# Editing an antibody Fv against the phage P21 head decoration protein

Target, the head decoration protein of Enterobacteria phage P21: MVTKTITEQRAEVRIFAGNDPAHTATGSSGISSPTPALTPLMLDEATGKLVVWDGQKAGSAVGILVLPLEGTETALTYYKSGTFATEAIHWPESVDEHKKANAFAGSALSHAALP

Starting Fv: VH: EVQLVESGGGLVQPGGSLRLSCAASGFFFSLFFMNWVRQAPGKGLEWVGEIGNLKFGGTTHYAESVKGRFTISRDDSKNSLYLQMNSLKTEDTAVYYCARLDVGPVPYPDDDDGKSPWGQGTTVTVSS VL: DIVMTQTPLSLSVTPGQPASISCKSSQSLLYKDRITFLNWVLQKPGQSPQRLIYEVSNRDSGVPDRFSGSGSGTDFTLKISRVEAEDVGVYYCMQLYGNITFGQGTKLEIK

Backbone model:
Amino acid sequence: MVTKTITEQRAEVRIFAGNDPAHTATGSSGISSPTPALTPLMLDEATGKLVVWDGQKAGSAVGILVLPLEGTETALTYYKSGTFATEAIHWPESVDEHKKANAFAGSALSHAALP
Amino acid sequence: EVQLVESGGGLVQPGGSLRLSCAASGFFFSLFFMNWVRQAPGKGLEWVGEIGNLKFGGTTHYAESVKGRFTISRDDSKNSLYLQMNSLKTEDTAVYYCARLDVGPVPYPDDDDGKSPWGQGTTVTVSS
Amino acid sequence: DIVMTQTPLSLSVTPGQPASISCKSSQSLLYKDRITFLNWVLQKPGQSPQRLIYEVSNRDSGVPDRFSGSGSGTDFTLKISRVEAEDVGVYYCMQLYGNITFGQGTKLEIK
Repeated sequence: MVTKTITEQRAEVRIFAGNDPAHTATGSSGISSPTPALTPLMLDEATGKLVVWDGQKAGSAVGILVLPLEGTETALTYYKSGTFATEAIHWPESVDEHKKANAFAGSALSHAALP
Repeated sequence: EVQLVESGGGLVQPGGSLRLSCAASGFFFSLFFMNWVRQAPGKGLEWVGEIGNLKFGGTTHYAESVKGRFTISRDDSKNSLYLQMNSLKTEDTAVYYCARLDVGPVPYPDDDDGKSPWGQGTTVTVSS
Repeated sequence: DIVMTQTPLSLSVTPGQPASISCKSSQSLLYKDRITFLNWVLQKPGQSPQRLIYEVSNRDSGVPDRFSGSGSGTDFTLKISRVEAEDVGVYYCMQLYGNITFGQGTKLEIK
């Protein structure tokens, strides 16, 4: 495996594209598999638990995962506000650009390209 | 409130060893690179080294002046950063700061201004 | 290691007057034409250091707008448009491109 340079590592930990507060909350986890930090989350209608955002409906992502999960956790911590780097977010495969752009519409979350 | 609190400083003879601790609170410690920075009496700031987060396997980097003598470690379950100092020299006399040295915008809880936190420092004196 | 050179090393300024601090790096701090790894840190008397400006020109929360940063590549400047008594302390530029290094510091005093 190619070892990343110290510069590359520091660039990758830049997860914010804005200076506004990134407030967090705790919620019930419905995630049962390993999930990386900065994965968009949505509410599962059947259970009311937080699950990985499926990319199907713009405006339905309600949070961004703070810490990676193994999939055994009953609770998770998520960002409920802040402006995140689009490049740092772990988007669902095949999400179109309009759904990505408006994933968090109606919430205090937003995202933008890194300057 | 984001806080970093150093401890473990003291007086030690040349050639001795000392272990510093830093207790972190108010932020998600495991996401961040953590750093030690020192300041000799009447001098400027000198970076000692860093330890990366879990994504980077906890990789460490050190200033040349301490390489081979100092070891940085972290325990994410205890939100704690450590500096093991061996083979201490008189020129290691300094205030040692624990710091989160972020490049850009930082995550923070509602009651924190999101500043790149530094601890208050712990003093290490190396003398005969 | 990347050498950071600050000038001047000391400033004595009458309140209300401007101040300017130069910082030069021994190599470019620009990463992939996007990120410049240059921050400014202030250490007030008897206090721990605190970040003032990140990525050349962005003020941290609570930093007055009389502070401004500018520059590119290897040449950077911190300006204070009107110095106040609370601005006293030592200003450091720092780079995070490689192993972290600081400039020598610039001590700002009130005349």

The site comprised a helix from I6 to V13, strand residues T24, T77 and Y79, and loop residues including R14, F16, G18 to H23, V66 and L67. Binder residues carry a VH or VL label, and unlabelled residues belong to the target. Numbering runs sequentially along each chain.

All structures and binding effects here were computed, and none was measured. Each round edited the template, meaning the best design up to that point.

## Round 1: VH D110F and VL Y31F

With VH D110F and VL Y31F, predicted binding was probably reduced. CDR-H3 traded an acid for an aromatic ring, and CDR-L1 lost a hydroxyl. Neither this variant nor the starting Fv could be placed reliably on the target, so contacts offered no explanation.

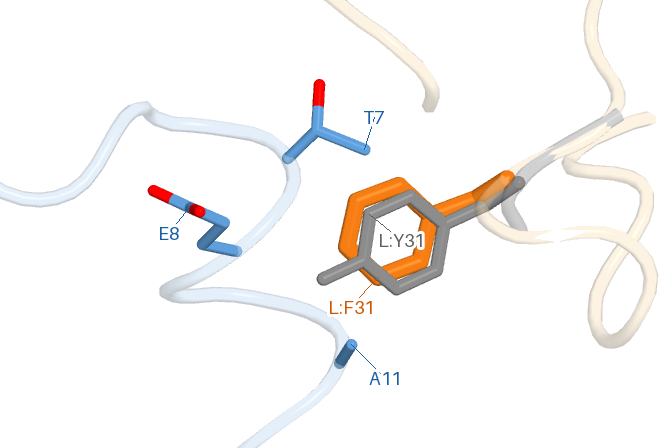
VL Y31F near T7, E8 and A11, with the old binder overlaid on the new pose, the old side chain gray, the new one orange and target residues blue. Throughout, dashed lines are the polar contacts of just the one model drawn; the discussion ignores those that don't recur across predictions.

## Round 2: VH F28H and VL F37M

VH F28H with VL F37M probably ranked lower. One phenylalanine, in CDR-H1, became a smaller polar ring, and another, in CDR-L1, became a flexible chain. Losing their broad nonpolar faces may have mattered, but the pose was too uncertain to tell.

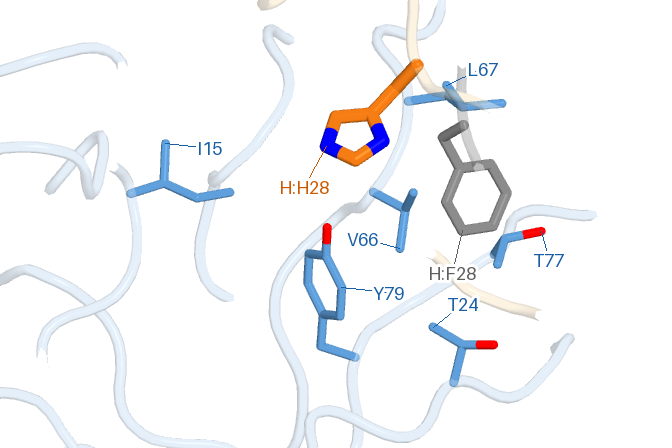
VH F28H among I15, T24, V66, L67, T77 and Y79.

## Round 3: VL Y31N and VL Y97T

Predicted affinity was lower after VL Y31N and VL Y97T. These replaced tyrosines in CDR-L1 and CDR-L3 with small polar residues. That suggested a use for at least one ring, although no dependable pose showed which.

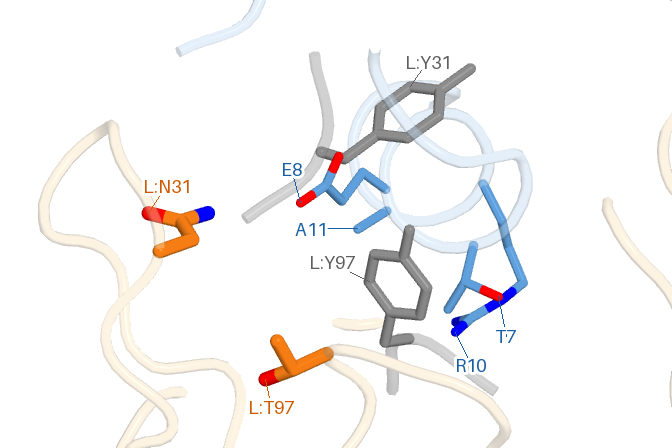
VL Y97T and VL Y31N beside T7, E8, R10 and A11.

## Round 4: VH F33L and VH G104W

VH F33L and VH G104W probably reduced predicted binding. The first removed a ring from CDR-H1, while the second put a bulky indole at a flexible CDR-H3 position. The binding geometry remained unresolved.

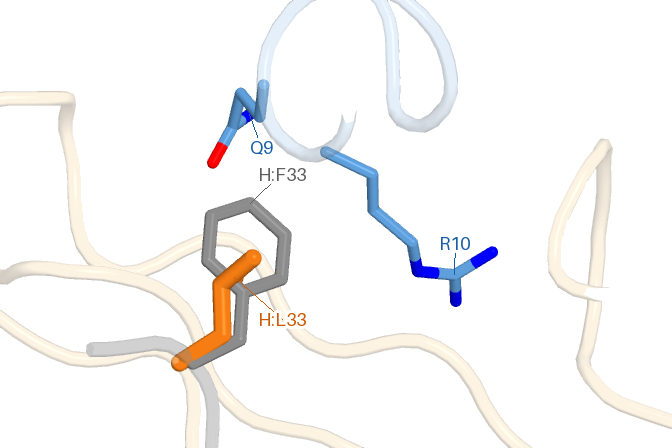
VH F33L near Q9 and R10, with the old binder overlaid on the new pose.

## Round 5: VH P107V and VH D110T

The pair VH P107V and VH D110T was predicted to be roughly neutral. CDR-H3 exchanged a rigid proline and a negative charge for two beta-branched residues, still without settling on the target. Neither edit was kept.

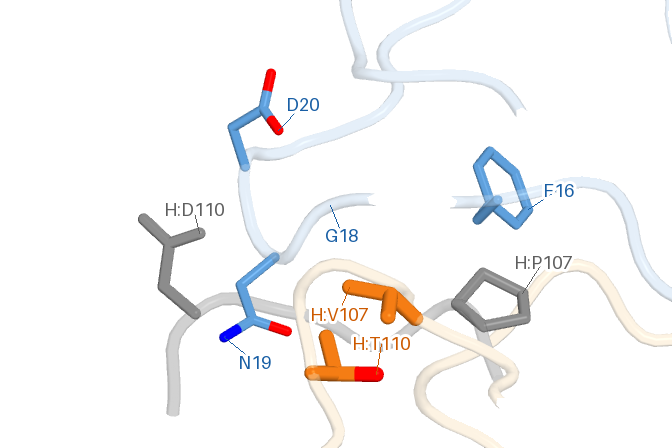
VH P107V and VH D110T near F16, G18, N19 and D20, with the old binder overlaid on the new pose.

## Round 6: VH E50M and VL I100F

VH E50M and VL I100F left predicted binding about unchanged. Removing a CDR-H2 charge and enlarging a hydrophobic CDR-L3 side chain gave no trustworthy pose, and the template stayed as it was.

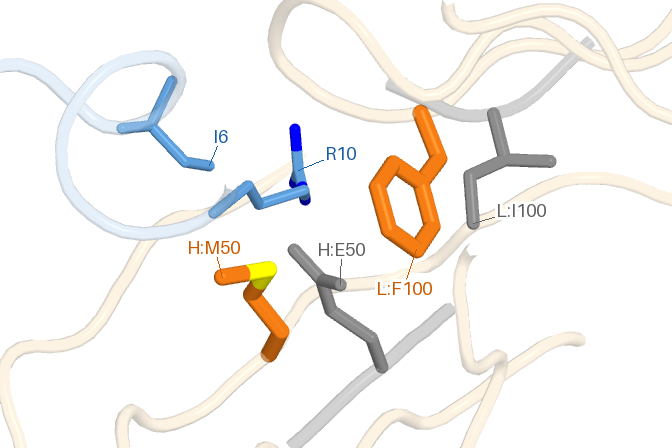
VH E50M and VL I100F beside I6 and R10.

## Round 7: VL Y54S and VL Y97Q

VL Y54S with VL Y97Q ranked about level with the template and was set aside. Losing a framework tyrosine and the CDR-L3 tyrosine was tolerated here. This hinted that VL Y31N had been the costlier edit in round 3, though the replacements differed and the pose was still unclear.

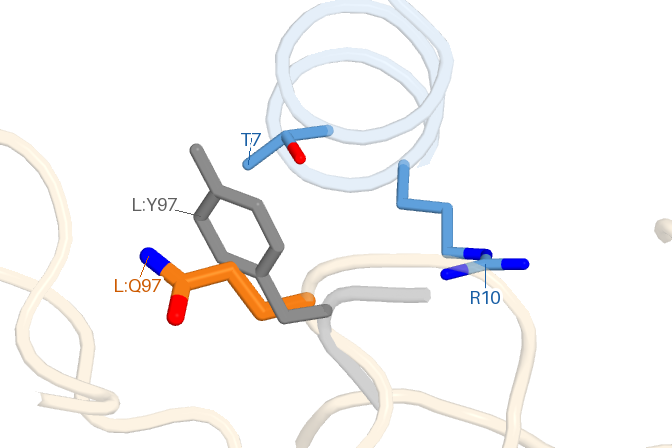
VL Y97Q beside T7 and R10.

## Round 8: VH F33Q and VH D110L

After VH F33Q and VH D110L, predicted affinity was probably lower. As in round 4, the CDR-H1 ring was lost alongside a CDR-H3 edit, and no reliable contacts separated their effects. The starting Fv remained the template.

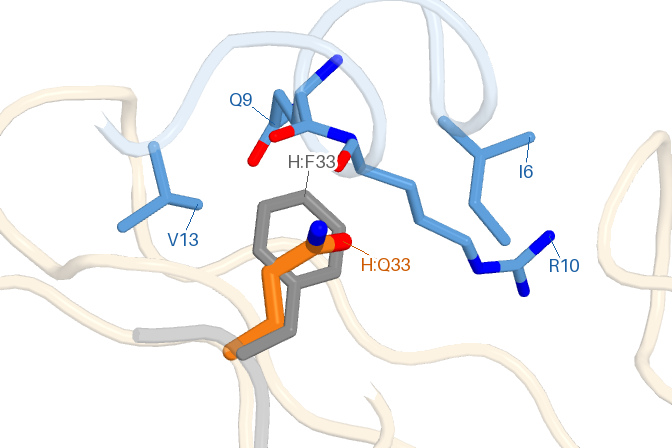
VH F33Q near I6, Q9, R10 and V13, with the old binder overlaid on the new pose.

## Round 9: VH G52L and VH G57D

VH G52L and VH G57D gave far higher predicted affinity, and both were carried forward. The Fv now had a well-defined pose, in which VH L52 rested against I6 and Q9 on the helix. VH D57 made no consistent target contact.

Leucine offered I6 a hydrophobic surface that glycine could not. Replacing two glycines may also have restricted CDR-H2 to a more suitable shape. Since the edits came together, neither could be credited alone.

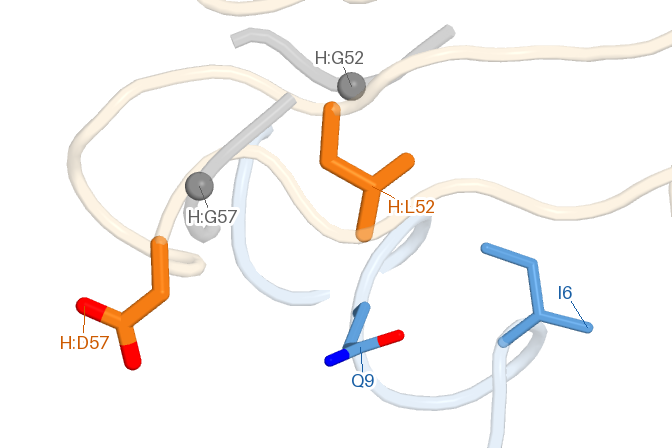
VH G52L and VH G57D with I6 and Q9.

## Round 10: VH E50L and VL L96D

The modelled interface improved slightly with VH E50L and VL L96D, which both joined the template. In CDR-H2, VH E50 had formed a salt bridge with R10, whereas the leucine lay against I6. In CDR-L3, VL D96 preserved the backbone hydrogen bond to R10 and added packing against it.

Contacts from VL F37 to A11 and VL I100 to R10 were lost. One reading was that an acid near R10 had simply changed chains, freeing the VH position for hydrophobic contact.

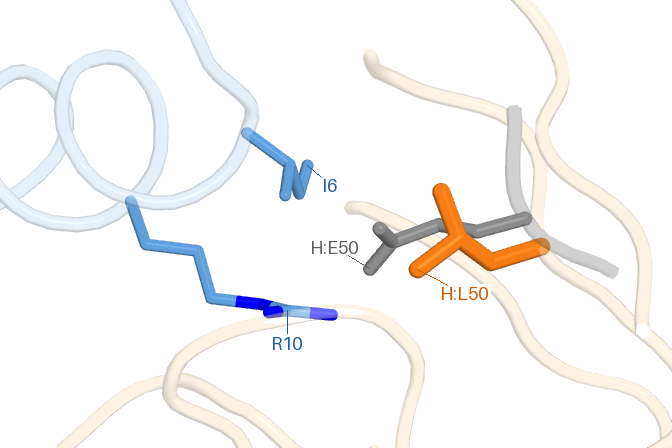
VH E50L beside I6 and R10.

## Round 11: VH F28V and VH P107I

VH F28V plus VH P107I was predicted to be strongly deleterious. VH F28 had covered V66, L67 and T77, but the pose shifted and the valine met P115 instead. VH I107 contacted R14, I15 and A88, where the proline had leaned on F16.

VH L31 also moved from L67 to A17 and G18. The ring, the rigid proline or both may have held the Fv in register, and the new contacts did not compensate.

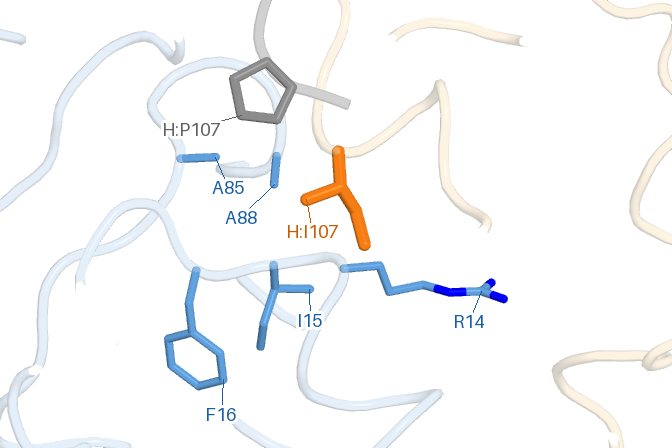
VH P107I near R14, I15, F16 and A88, with the old binder overlaid on the new pose.

## Round 12: VH L50E and VH P109G

Predicted binding was essentially unchanged by VH L50E and VH P109G, so the template stood. The restored glutamate gave up I6 and recovered its salt bridge with R10. VH G109 grazed A22 and H23, whereas the proline had lacked a stable contact. VH position 50 seemed able to serve either I6 or R10, each with its own chemistry.

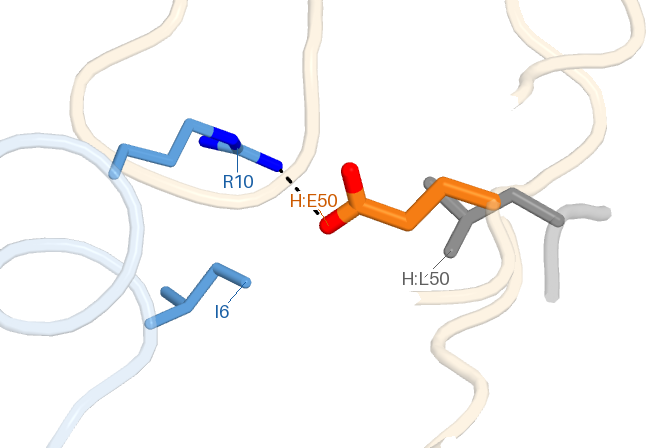
VH L50E beside I6 and R10.

## Round 13: VH F33T and VL N99V

With VH F33T and VL N99V, the modelled interface deteriorated. VH F33 had spread across Q9, R10 and V13, while threonine only just reached V13. VL position 99, in CDR-L3, brushed I6 both before and after. The missing ring was therefore the likelier cause, since a short side chain cannot readily span adjacent helical turns. Both VH F28 and VH L31 also lost L67.

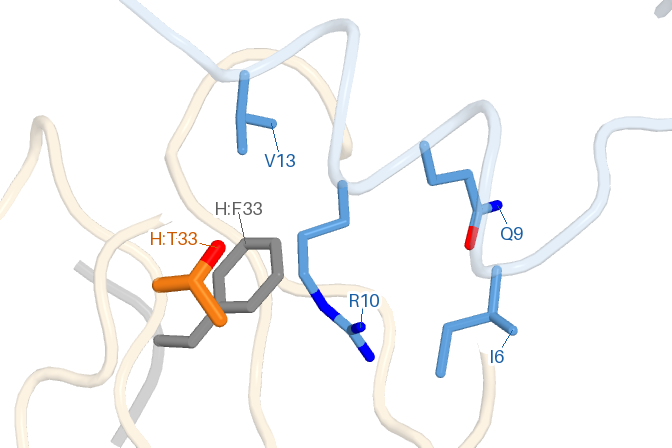
VH F33T beside I6, Q9, R10 and V13.

## Round 14: VL Y31K and VL G98I

The variant carrying VL Y31K and VL G98I ranked lower. VL Y31 had lain along T7, E8 and A11, but lysine retained only T7 and formed no salt bridge with E8. VL I98, in CDR-L3, kept the glycine's backbone hydrogen bond to R10. This suggested that a flat ring suited this stretch of helix better than a flexible cation, although the isoleucine may have contributed.

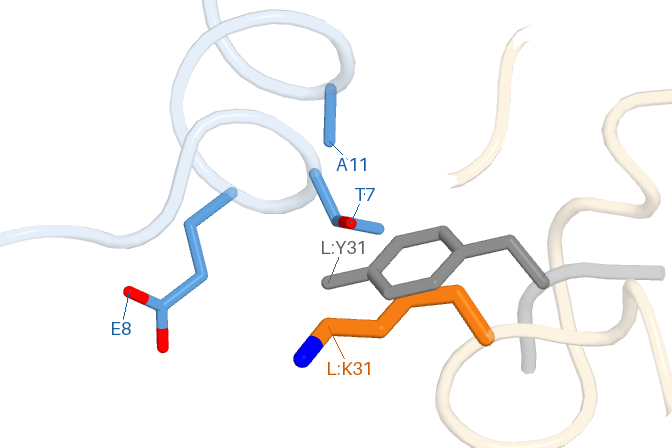
VL Y31K beside T7, E8 and A11.

## Round 15: VH Y108L and VL R34Y

VH Y108L and VL R34Y reduced predicted binding. In CDR-H3, VH Y108 had packed against P21 and made a main-chain hydrogen bond with A22, while leucine merely skimmed A22 and H23. In CDR-L1, VL R34Y removed a positive charge near R14 and left faint contacts with A11 and P115. Any relief of repulsion was apparently outweighed, perhaps by the CDR-H3 losses or by VH F28 slipping off L67.

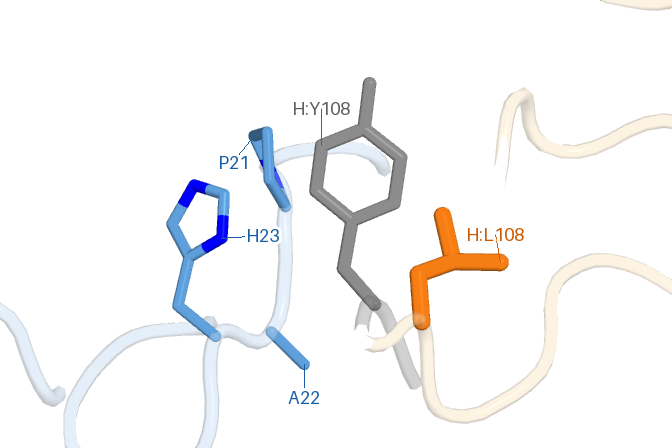
VH Y108L beside P21, A22 and H23.

## Round 16: VH Y108T and VL G98E

VH Y108T and VL G98E improved predicted binding, and this variant became the template. The contacts did not explain why. Threonine gave up the tyrosine's packing and hydrogen bond for a marginal touch on A22, VH F56 lost V13, and VL E98 kept the existing backbone bond to R10. Extra negative charge near that arginine could have helped, but VL E98 showed no salt bridge.

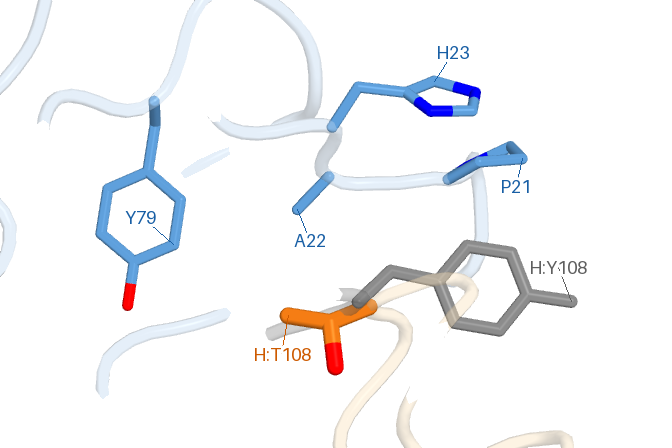
VH Y108T near P21, A22, H23 and Y79.

## Round 17: VH V103Y and VL E98N

Together, VH V103Y and VL E98N were predicted to be about neutral and were not kept. The CDR-H3 tyrosine maintained valine's packing against R14 and added a hydrogen bond, while VL I35 lost its contact there. VL N98 still bonded to R10 through its backbone. Either the glutamate's charge was dispensable or the tyrosine offset its loss.

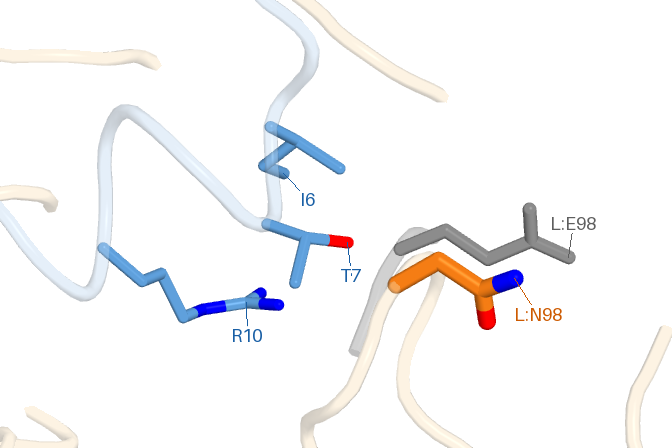
VL E98N near I6, T7 and R10.

## Round 18: VH F56L and VL E98G

Predicted affinity was far lower with VH F56L and VL E98G. In CDR-H2, VH F56 had spanned Q9 and E12, whereas leucine reached only Q9. VL G98 retained the backbone bond to R10. Elsewhere VH P107 lost F16, and a new salt bridge from VH D102 to R10 did not rescue the design. Reduced helix coverage and the reversal of a round 16 edit were both plausible causes.

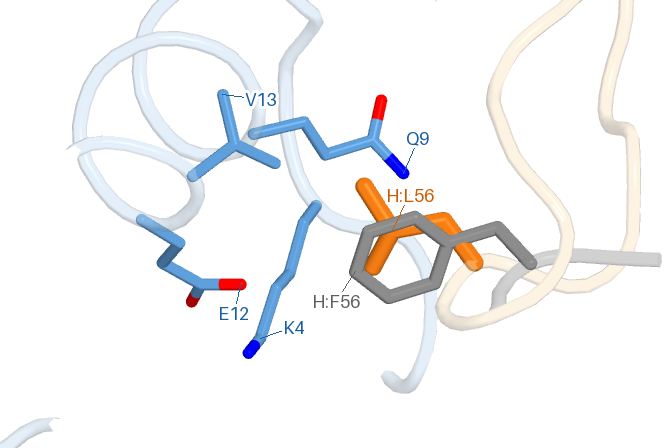
VH F56L near K4, Q9, E12 and V13.

## Round 19: VH T108I and VL E98D

VH T108I with VL E98D ranked far lower. VH I108 stayed peripheral, brushing P21 as well as A22. VL D98, however, lost the backbone hydrogen bond to R10 and made only glancing contact with I6, T7 and R10. VH F28 also lost V66.

Glycine, isoleucine, glutamate and asparagine had all supported that bond, so neither charge nor length alone explained its loss. A carboxylate held close to the backbone may have disturbed the loop, though the VH edit could not be excluded.

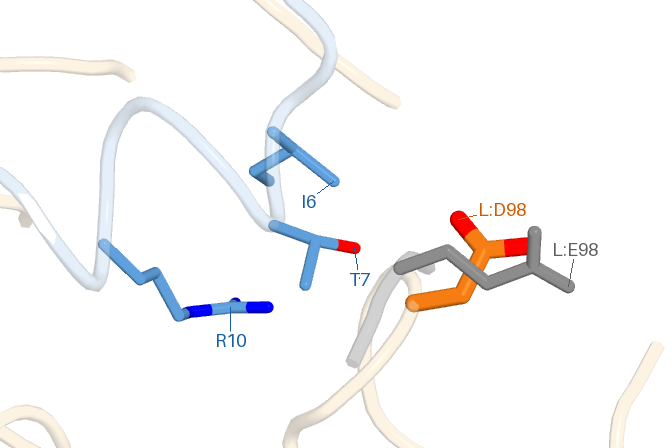
VL E98D near I6, T7 and R10.

## The final design

The best design overall came from round 16: VH: EVQLVESGGGLVQPGGSLRLSCAASGFFFSLFFMNWVRQAPGKGLEWVGLILNLKFDGTTHYAESVKGRFTISRDDSKNSLYLQMNSLKTEDTAVYYCARLDVGPVPTPDDDDGKSPWGQGTTVTVSS VL: DIVMTQTPLSLSVTPGQPASISCKSSQSLLYKDRITFLNWVLQKPGQSPQRLIYEVSNRDSGVPDRFSGSGSGTDFTLKISRVEAEDVGVYYCMQDYENITFGQGTKLEIK

It carried VH E50L, VH G52L, VH G57D, VH Y108T, VL L96D and VL G98E. It ranked far higher than the starting Fv, and its interface was predicted with confidence.

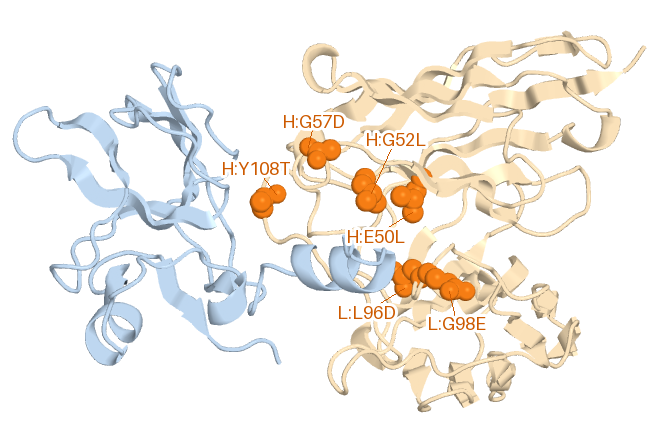
The whole final complex, with the target pale blue, the binder pale orange and side chains that differ from the start as orange spheres.

## What this target wants from a binder

The predictions favored aromatic rings along the helix: VH F33 over Q9, R10 and V13, VH F56 over Q9 and E12, VL Y31 over T7, E8 and A11, and VL F37 over T7 and R10. VH L50 and VH H61 covered I6. The pairing of VH L52 and VH D57 brought the largest predicted gain, although neither was a steady contact in the final model.

Among polar contacts, the models favored backbone hydrogen bonds from CDR-L3, with VL D96 and VL E98 engaging R10 and VL Y97 engaging T7. Complementary charges lay nearby, as VH K55 paired with E12 and VL E55 with R14, though neither was tested by an edit. Beyond the helix, the large nonpolar VH F28 covered T24, V66, L67 and T77, while the rigid VH P107 met F16 and N19 and made a main-chain bond with A22.

The predictions disfavored pairs of edits that shrank the rings at VH 28, VH 33 or VH 56, replaced VL Y31, or put aspartate at VL 98. They favored keeping broad aromatic coverage and the backbone bonds around R10, and a new salt bridge elsewhere did not make up for losing them.